User: A binder for this site has to lay helices across a β-sheet and its loops, where nonpolar side chains sit among charged ones. Which side chains suit such a mixed surface? The target is a DUF3261 domain-containing protein from Magnetospirillum.

Target sequence: MRPMTLVFPVCLGLAACAAPPPPGDTVELAPGITLVLPAAAELGRSVEAVQMVTARYAEESWTFEARLSVNAKGLRLACLDAMGRRALSVTWADGRLAAERLPWVPDELRAENMLADIVLLYWPEEVVRRALKGAELSQDGTGRRIGDAVAIAWAGDPWNGAARLRNAAWNYELDISSATVAP

Starting 93-residue minibinder: SEENRRTIRKIKETIGRINAVRDELASIAENVDDEDLRDLILRKLEKFEIIKQALIKWAGPAGEDLKPIVLEQLQEPEKFAKEELNYVKSQLQ

Computed backbone of the complex, before any changes:
């Protein structure tokens, strides 16, 4: 009854399930497919962005504003509701992921998966290819695919345009509109 | 087709309603004395260009196969924009 189905695809080893968690910097994108989270510096540039994100899972959706900062030292993400409250904050630096969230944020929205999706959306092809195990990466100017599990479509420059990420293995979808802002 | 043209029309109408919310927020920002509230509104306005650009690109030729999905998805950005406006109005008094 609980959203255990989302927990199931994300991590078989969550503490609530008693199964061991995956290694700290490794995210399961789909059964048998993993991404080792690259360092923020491997983006190869510094970016400050404001984003509008709609996440869809099952028959539910959640729309939020995201503020994303990436530089050589790390990545910071803040997800804001319509009142400007920080519903979720994520940092990734020095191989460590930290997250804080308000109680009403669904347990299914895991910080490591959000970070993995950001990497899949924005990191250079060679970085993603090296980080990926269990599937082939293909891409062109309109998008990126990880086997049959993840499909990304880009409309314009994804930092200053729109993107869609579909994870078919875990049956969720992200629509992202992004623009860079001056630091 | 007839359905495709109707979908495009509905997309444009929804974009128009989102733009109306943006314009109302901008008008409030021009007239509000509360600096903290004005700063909040200006931050919200920064993202409205993002919504417009994304919706325009997905509604155009590049998004042809996605138009029904785009229409379905427009409800959430419109709802979020109205929530932002309602919050701002509640802070005027």

Expert: The challenge is to cover nonpolar surface without stranding polar groups. All structures and outcomes here are computed, not measured, with each mutation's effect inferred from a predicted interface.

User: Binder Lys44, on helix 2, hydrogen-bonds to the backbone of target Ala82. Does K44W make a better binder?

Expert: No, it is predicted to be far poorer than the start. No reliable binding arrangement emerges, perhaps because a bulky indole cannot replace a flexible hydrogen-bond donor beside this loop.

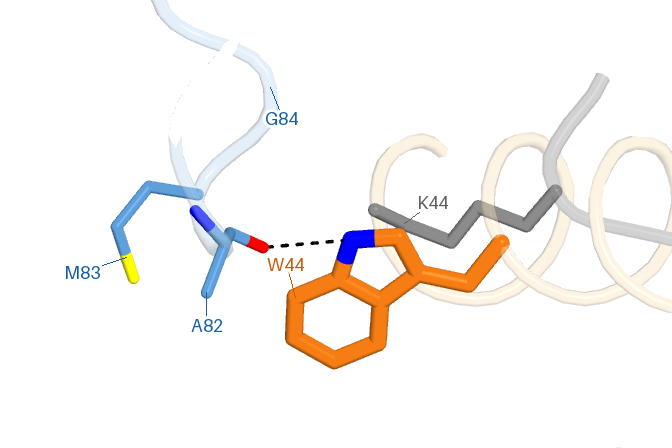
K44W near target Ala82, Met83 and Gly84, with the old side chain gray, the new orange and target residues blue. Each close-up shows one of several predicted models, with close polar atoms joined by dashes; some don't hold up in repeat predictions, and the text doesn't count them.

User: Would I50L/I69V/F80L/E83R help engagement? Ile50 touches target Val50 and Ser177 through Ala179, and Ile69 meets target Arg164. Phe80 covers target Met52, Thr63, Phe64, Asp81 and Ala82, the last of which Glu83 grazes.

Expert: No, it should greatly hinder engagement. The binder's placement becomes uncertain. Losing the broad aromatic contact may matter, but no mutation is isolated.

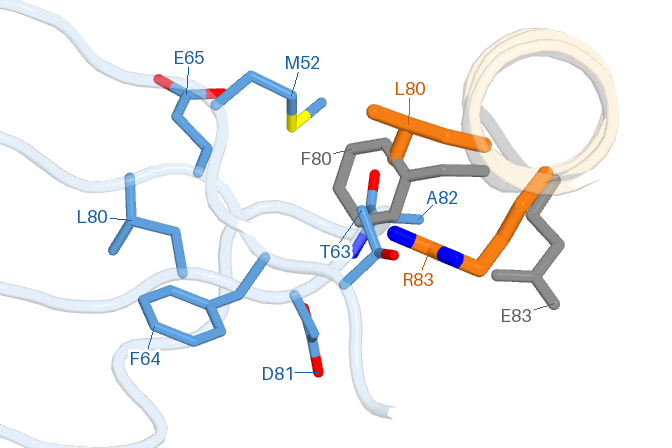
F80L/E83R overlaid on the earlier pose, near target Met52, Phe64 and Ala82.

User: Binder Pro77, on helix 3, has no consistent target contact. Would P77L make the complex more or less stable?

Expert: Much more stable in the prediction, so this becomes the running best. Leu77 rests on target Met52, while binder Lys47 gains a salt bridge to target Glu65. Leucine probably supplies nonpolar packing and a more regular helix.

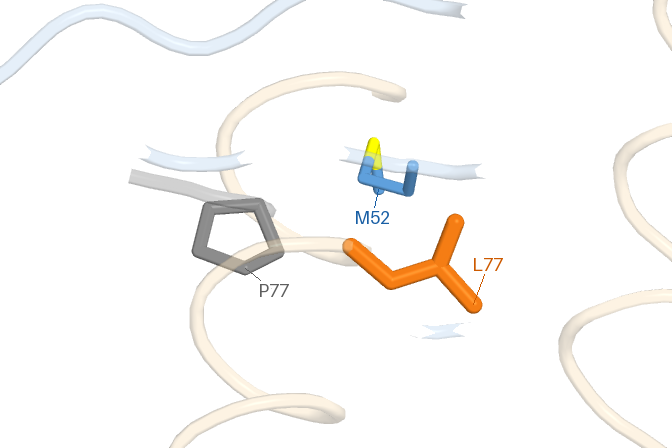
P77L beside target Met52.

User: Binder Ala54 now touches target Asn160. Is the A54G version a better binder?

Expert: No, it is predicted to be poorer. Gly54 only brushes target Asn160 and Gly161. Removing the methyl likely costs packing and helix stability.

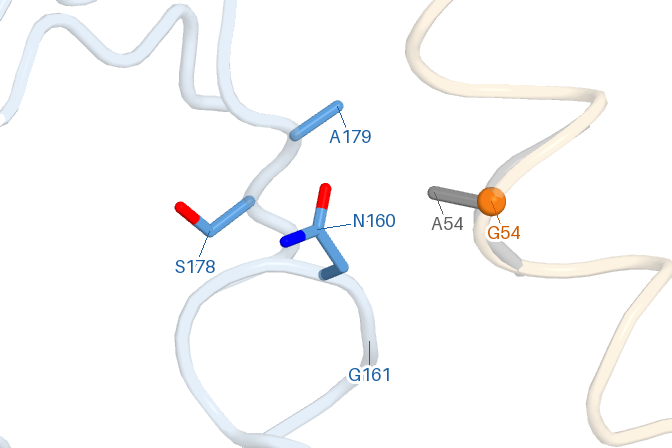
A54G near target Asn160 and Gly161.

User: Would enlarging that alanine against target Asn160, with A54L, help engagement?

Expert: No, it should hinder engagement severely. Leu54 reaches target Asn160, Gly161, Ser177 and Ser178, but binder Ile50 and Leu55 lose contacts. The extra bulk seems to disturb neighboring packing.

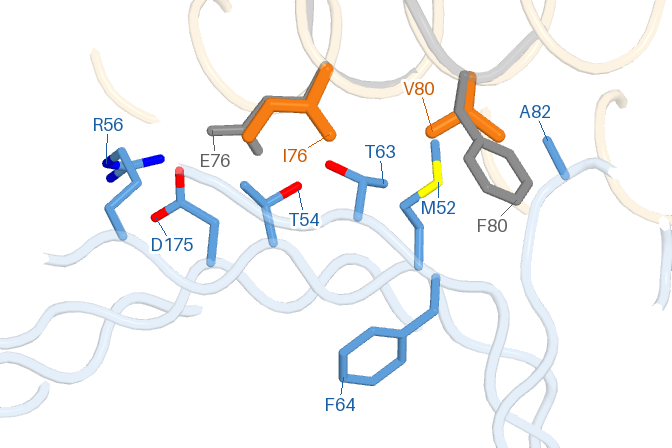
A54L among target Asn160, Gly161, Ser177 and Ser178.

User: How would I51Q/W58K/E76I/F80V affect the complex's stability? Ile51 touches target Val50 and Gln51, and Trp58 lies along target Ala155 through Asp157. Glu76 pairs with target Arg56, and Phe80 covers the patch around target Thr63.

Expert: The complex is predicted to be far less stable, with no dependable pose. Losing nonpolar packing and a salt bridge together could explain that.

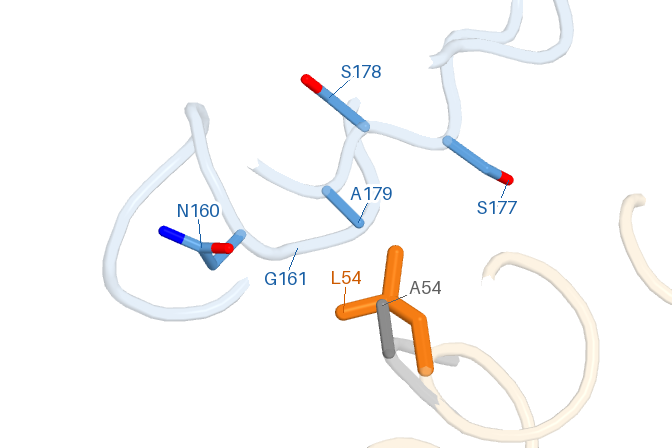
E76I/F80V overlaid on the earlier pose, near target Met52, Arg56 and Thr63.

User: Does I69A/L77K/E84V/Y87S beat the running best? The existing residues touch target Arg164, Met52, Ala82 and Met83, respectively.

Expert: No, predicted binding is far poorer. Val84 and Ser87 keep those partners, but Ala69 loses its contact and Lys77 hardly reaches target Met52. A charge likely suits methionine poorly, though the other mutations may contribute.

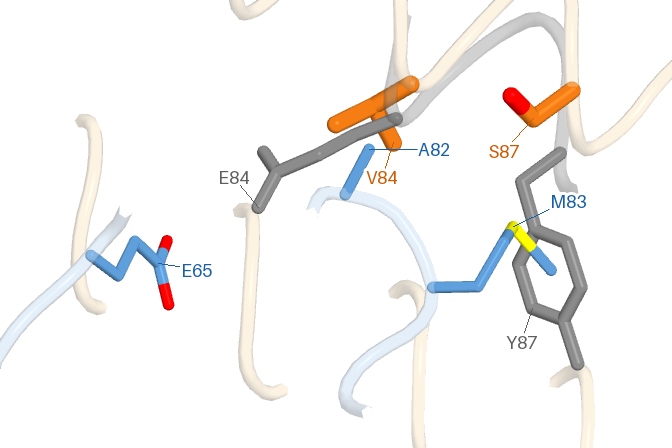
E84V/Y87S near target Glu65, Ala82 and Met83.

User: Binder Phe80 contacts target Met52, Thr63 through Glu65, Asp81 and Ala82. Would you expect F80Y to help?

Expert: Yes, it should help, and it joins P77L in the running best. Tyr80 sits against target Met52, Thr63 and Glu65 and hydrogen-bonds to that glutamate. The hydroxyl plausibly adds a polar anchor while the ring still provides cover.

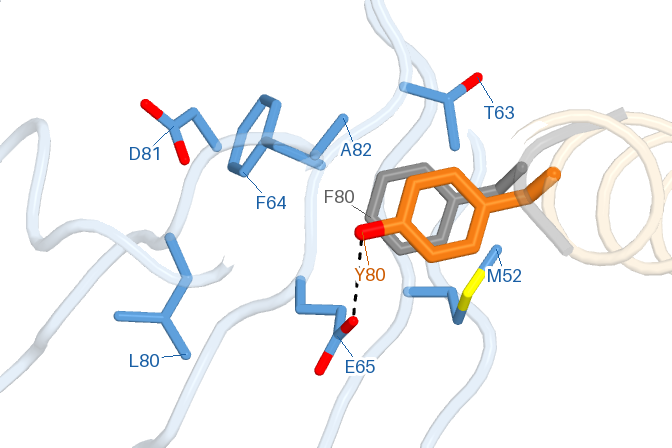
F80Y near target Met52, Thr63 and Glu65.

User: Would K47Q/A54R/I69L/E76K stabilize or destabilize the complex? Lys47 and Glu76 form salt bridges with target Glu65 and Arg56. Ala54 touches target Asn160 and Ala179, and Ile69 meets target Arg164.

Expert: It is expected to destabilize it greatly, and the binder cannot be placed reliably. Both salt bridges lose the charges they need, and arginine may crowd position 54, but these effects cannot be separated.

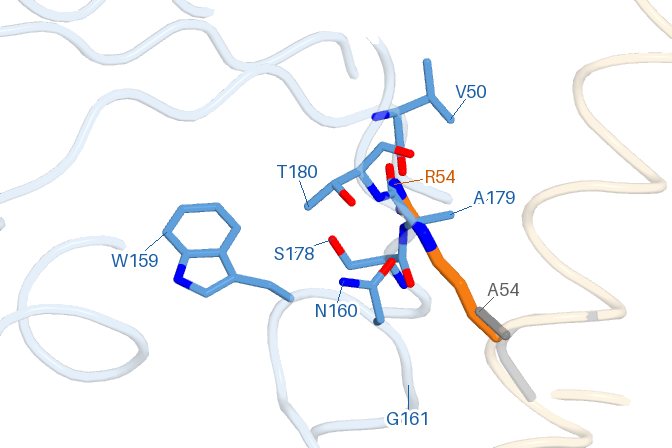
A54R overlaid on the earlier pose, near target Asn160 and Ala179.

User: Is A54V/W58A/Q73N/A81V a better binder? Ala54 and Trp58 both contact target Asn160, Gln73 hydrogen-bonds to target Ala163 and Ser177, and Ala81 has no regular partner.

Expert: No, it is predicted to be far poorer. The binder shifts, and Asn73 bonds to target Arg56 and Asp175 instead. Val54 only skims the surface, while Ala58 and Val81 make no lasting contact. The shorter amide or the branched valine may be responsible.

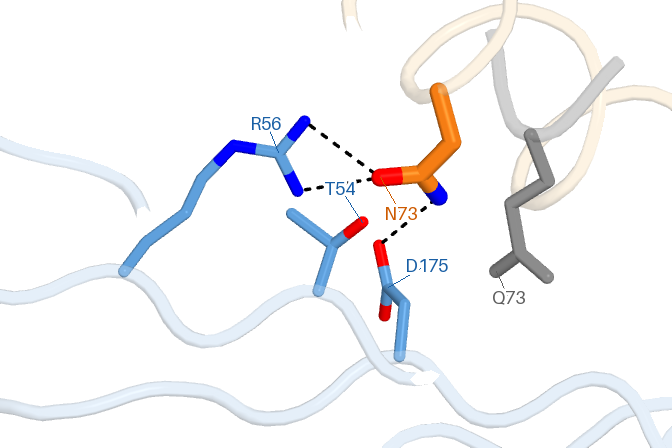
Q73N near target Thr54, Arg56 and Asp175, with the old binder overlaid on the new pose.

User: Would K47F/W58A/Y80F/E84T help engagement? Lys47 and Tyr80 both bond to target Glu65, Trp58 lies along target Ala155 through Asp157, and Glu84 grazes target Ala82.

Expert: Yes, it should help, and all four pass into the running best. Phe47 spreads over target Val50, Gln51, Met52 and Glu65, and Thr84 hydrogen-bonds to the backbone of target Ala82. Phe80 reaches that loop too, while Ala58 makes little contact. The gains at 47 and 84 may outweigh losses elsewhere, so this does not show that Y80F or W58A helps alone.

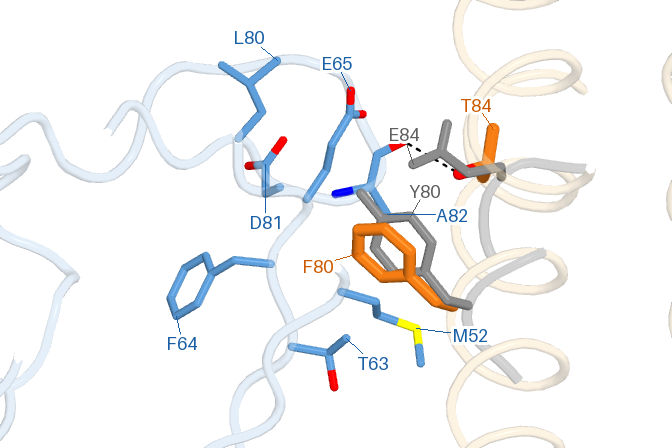
Y80F/E84T near target Glu65, Asp81 and Ala82.

User: Would F47V/I69T/L77R/F80V leave the complex more or less stable? Both phenylalanines sit as just described, with Ile69 on target Arg164 and Leu77 on target Met52.

Expert: Far less stable, as modelled. The valines cover less of the target, and Thr69 loses its contact. Arg77 hydrogen-bonds to target Met52, Thr54, Asp175 and Ser177, apparently without making up for the lost packing.

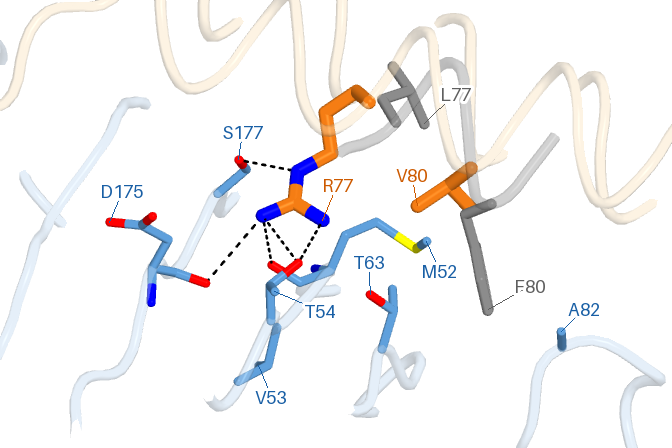
L77R/F80V near target Met52, Thr54, Thr63 and Asp175.

User: Binder Glu76 hydrogen-bonds to target Thr54, pairs with Arg56 and lies against Asp175. Does E76D make a better binder?

Expert: No, the two are predicted to be on par, so Glu76 stays. Asp76 keeps the hydrogen bond and salt bridge, suggesting that the carboxylate matters more than its reach.

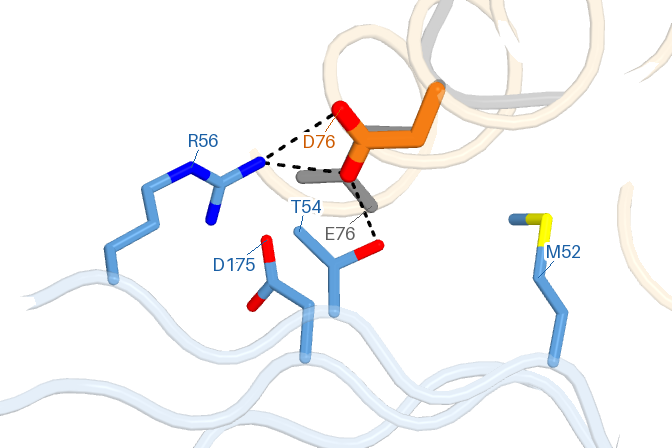
E76D near target Thr54, Arg56 and Asp175.

User: Binder Leu77 rests on target Met52. Would L77P help in this background?

Expert: No, it should hinder engagement. Pro77 also touches Met52 here, so contact alone does not explain the drop. Proline lacks a backbone NH and may distort helix 3.

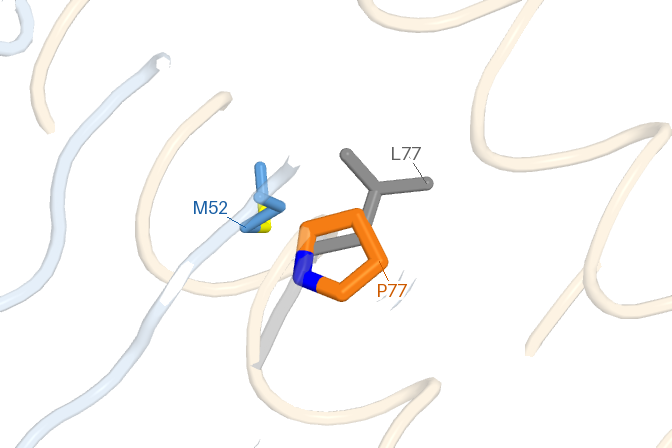
L77P beside target Met52.

User: What would I8V/P61E/E72S/E83Q do to the complex's stability? Ile8 and Pro61 lack steady target partners, Glu72 pairs with target Arg164 near Asp175, and Glu83 grazes target Ala82.

Expert: Predicted stability is about equal, so the running best stands. Ser72 hydrogen-bonds to target Arg56 and Arg164, perhaps offsetting the lost salt bridge. The other new residues make little or no contact.

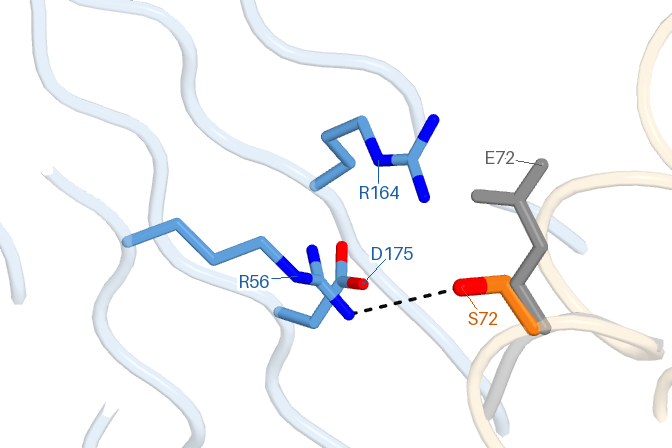
E72S near target Arg56, Arg164 and Asp175.

User: Which design is best overall?

Expert: The one carrying K47F/W58A/P77L/E84T, which is predicted to bind far better than the start, with a confidently modelled interface.

Its sequence: SEENRRTIRKIKETIGRINAVRDELASIAENVDDEDLRDLILRKLEFFEIIKQALIKAAGPAGEDLKPIVLEQLQELEKFAKETLNYVKSQLQ

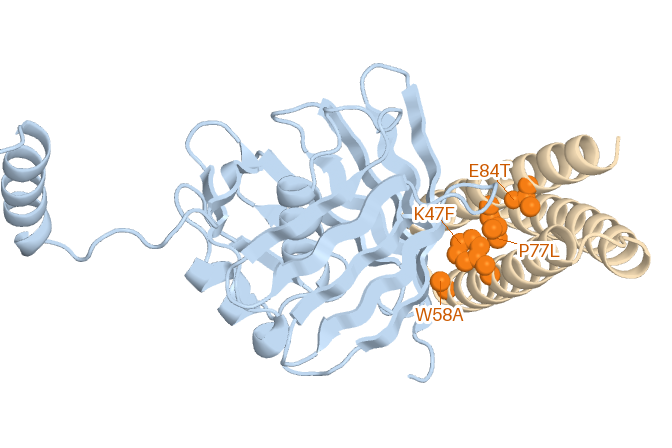
The final complex, with the target pale blue, the binder pale orange and side chains that differ from the start as orange spheres.

User: What does this target want from a binder?

Expert: The predictions favor nonpolar cover from helices 2 and 3 over the strands around target Val50, Met52 and Thr63. Binder Phe47, Ile51, Leu77 and an aromatic ring at 80 provide it. Leu77 has the clearest support, and tyrosine beats phenylalanine at 80 in the only isolated comparison.

Around that core, they favor matched polar groups: binder Lys44 and Thr84 at the target's Asp81–Ala82 loop, Gln73 reaching target Ala163 and Ser177, and either acid at 76 facing target Arg56. The evidence for 47, 51, 73 and 84 comes only from combined mutations.

They favor alanine at binder position 54 and argue against glycine or bulk there, tryptophan at 44 and proline at 77. Combinations that put a positive charge at 77 or remove the ring at 80 are also predicted to fare badly.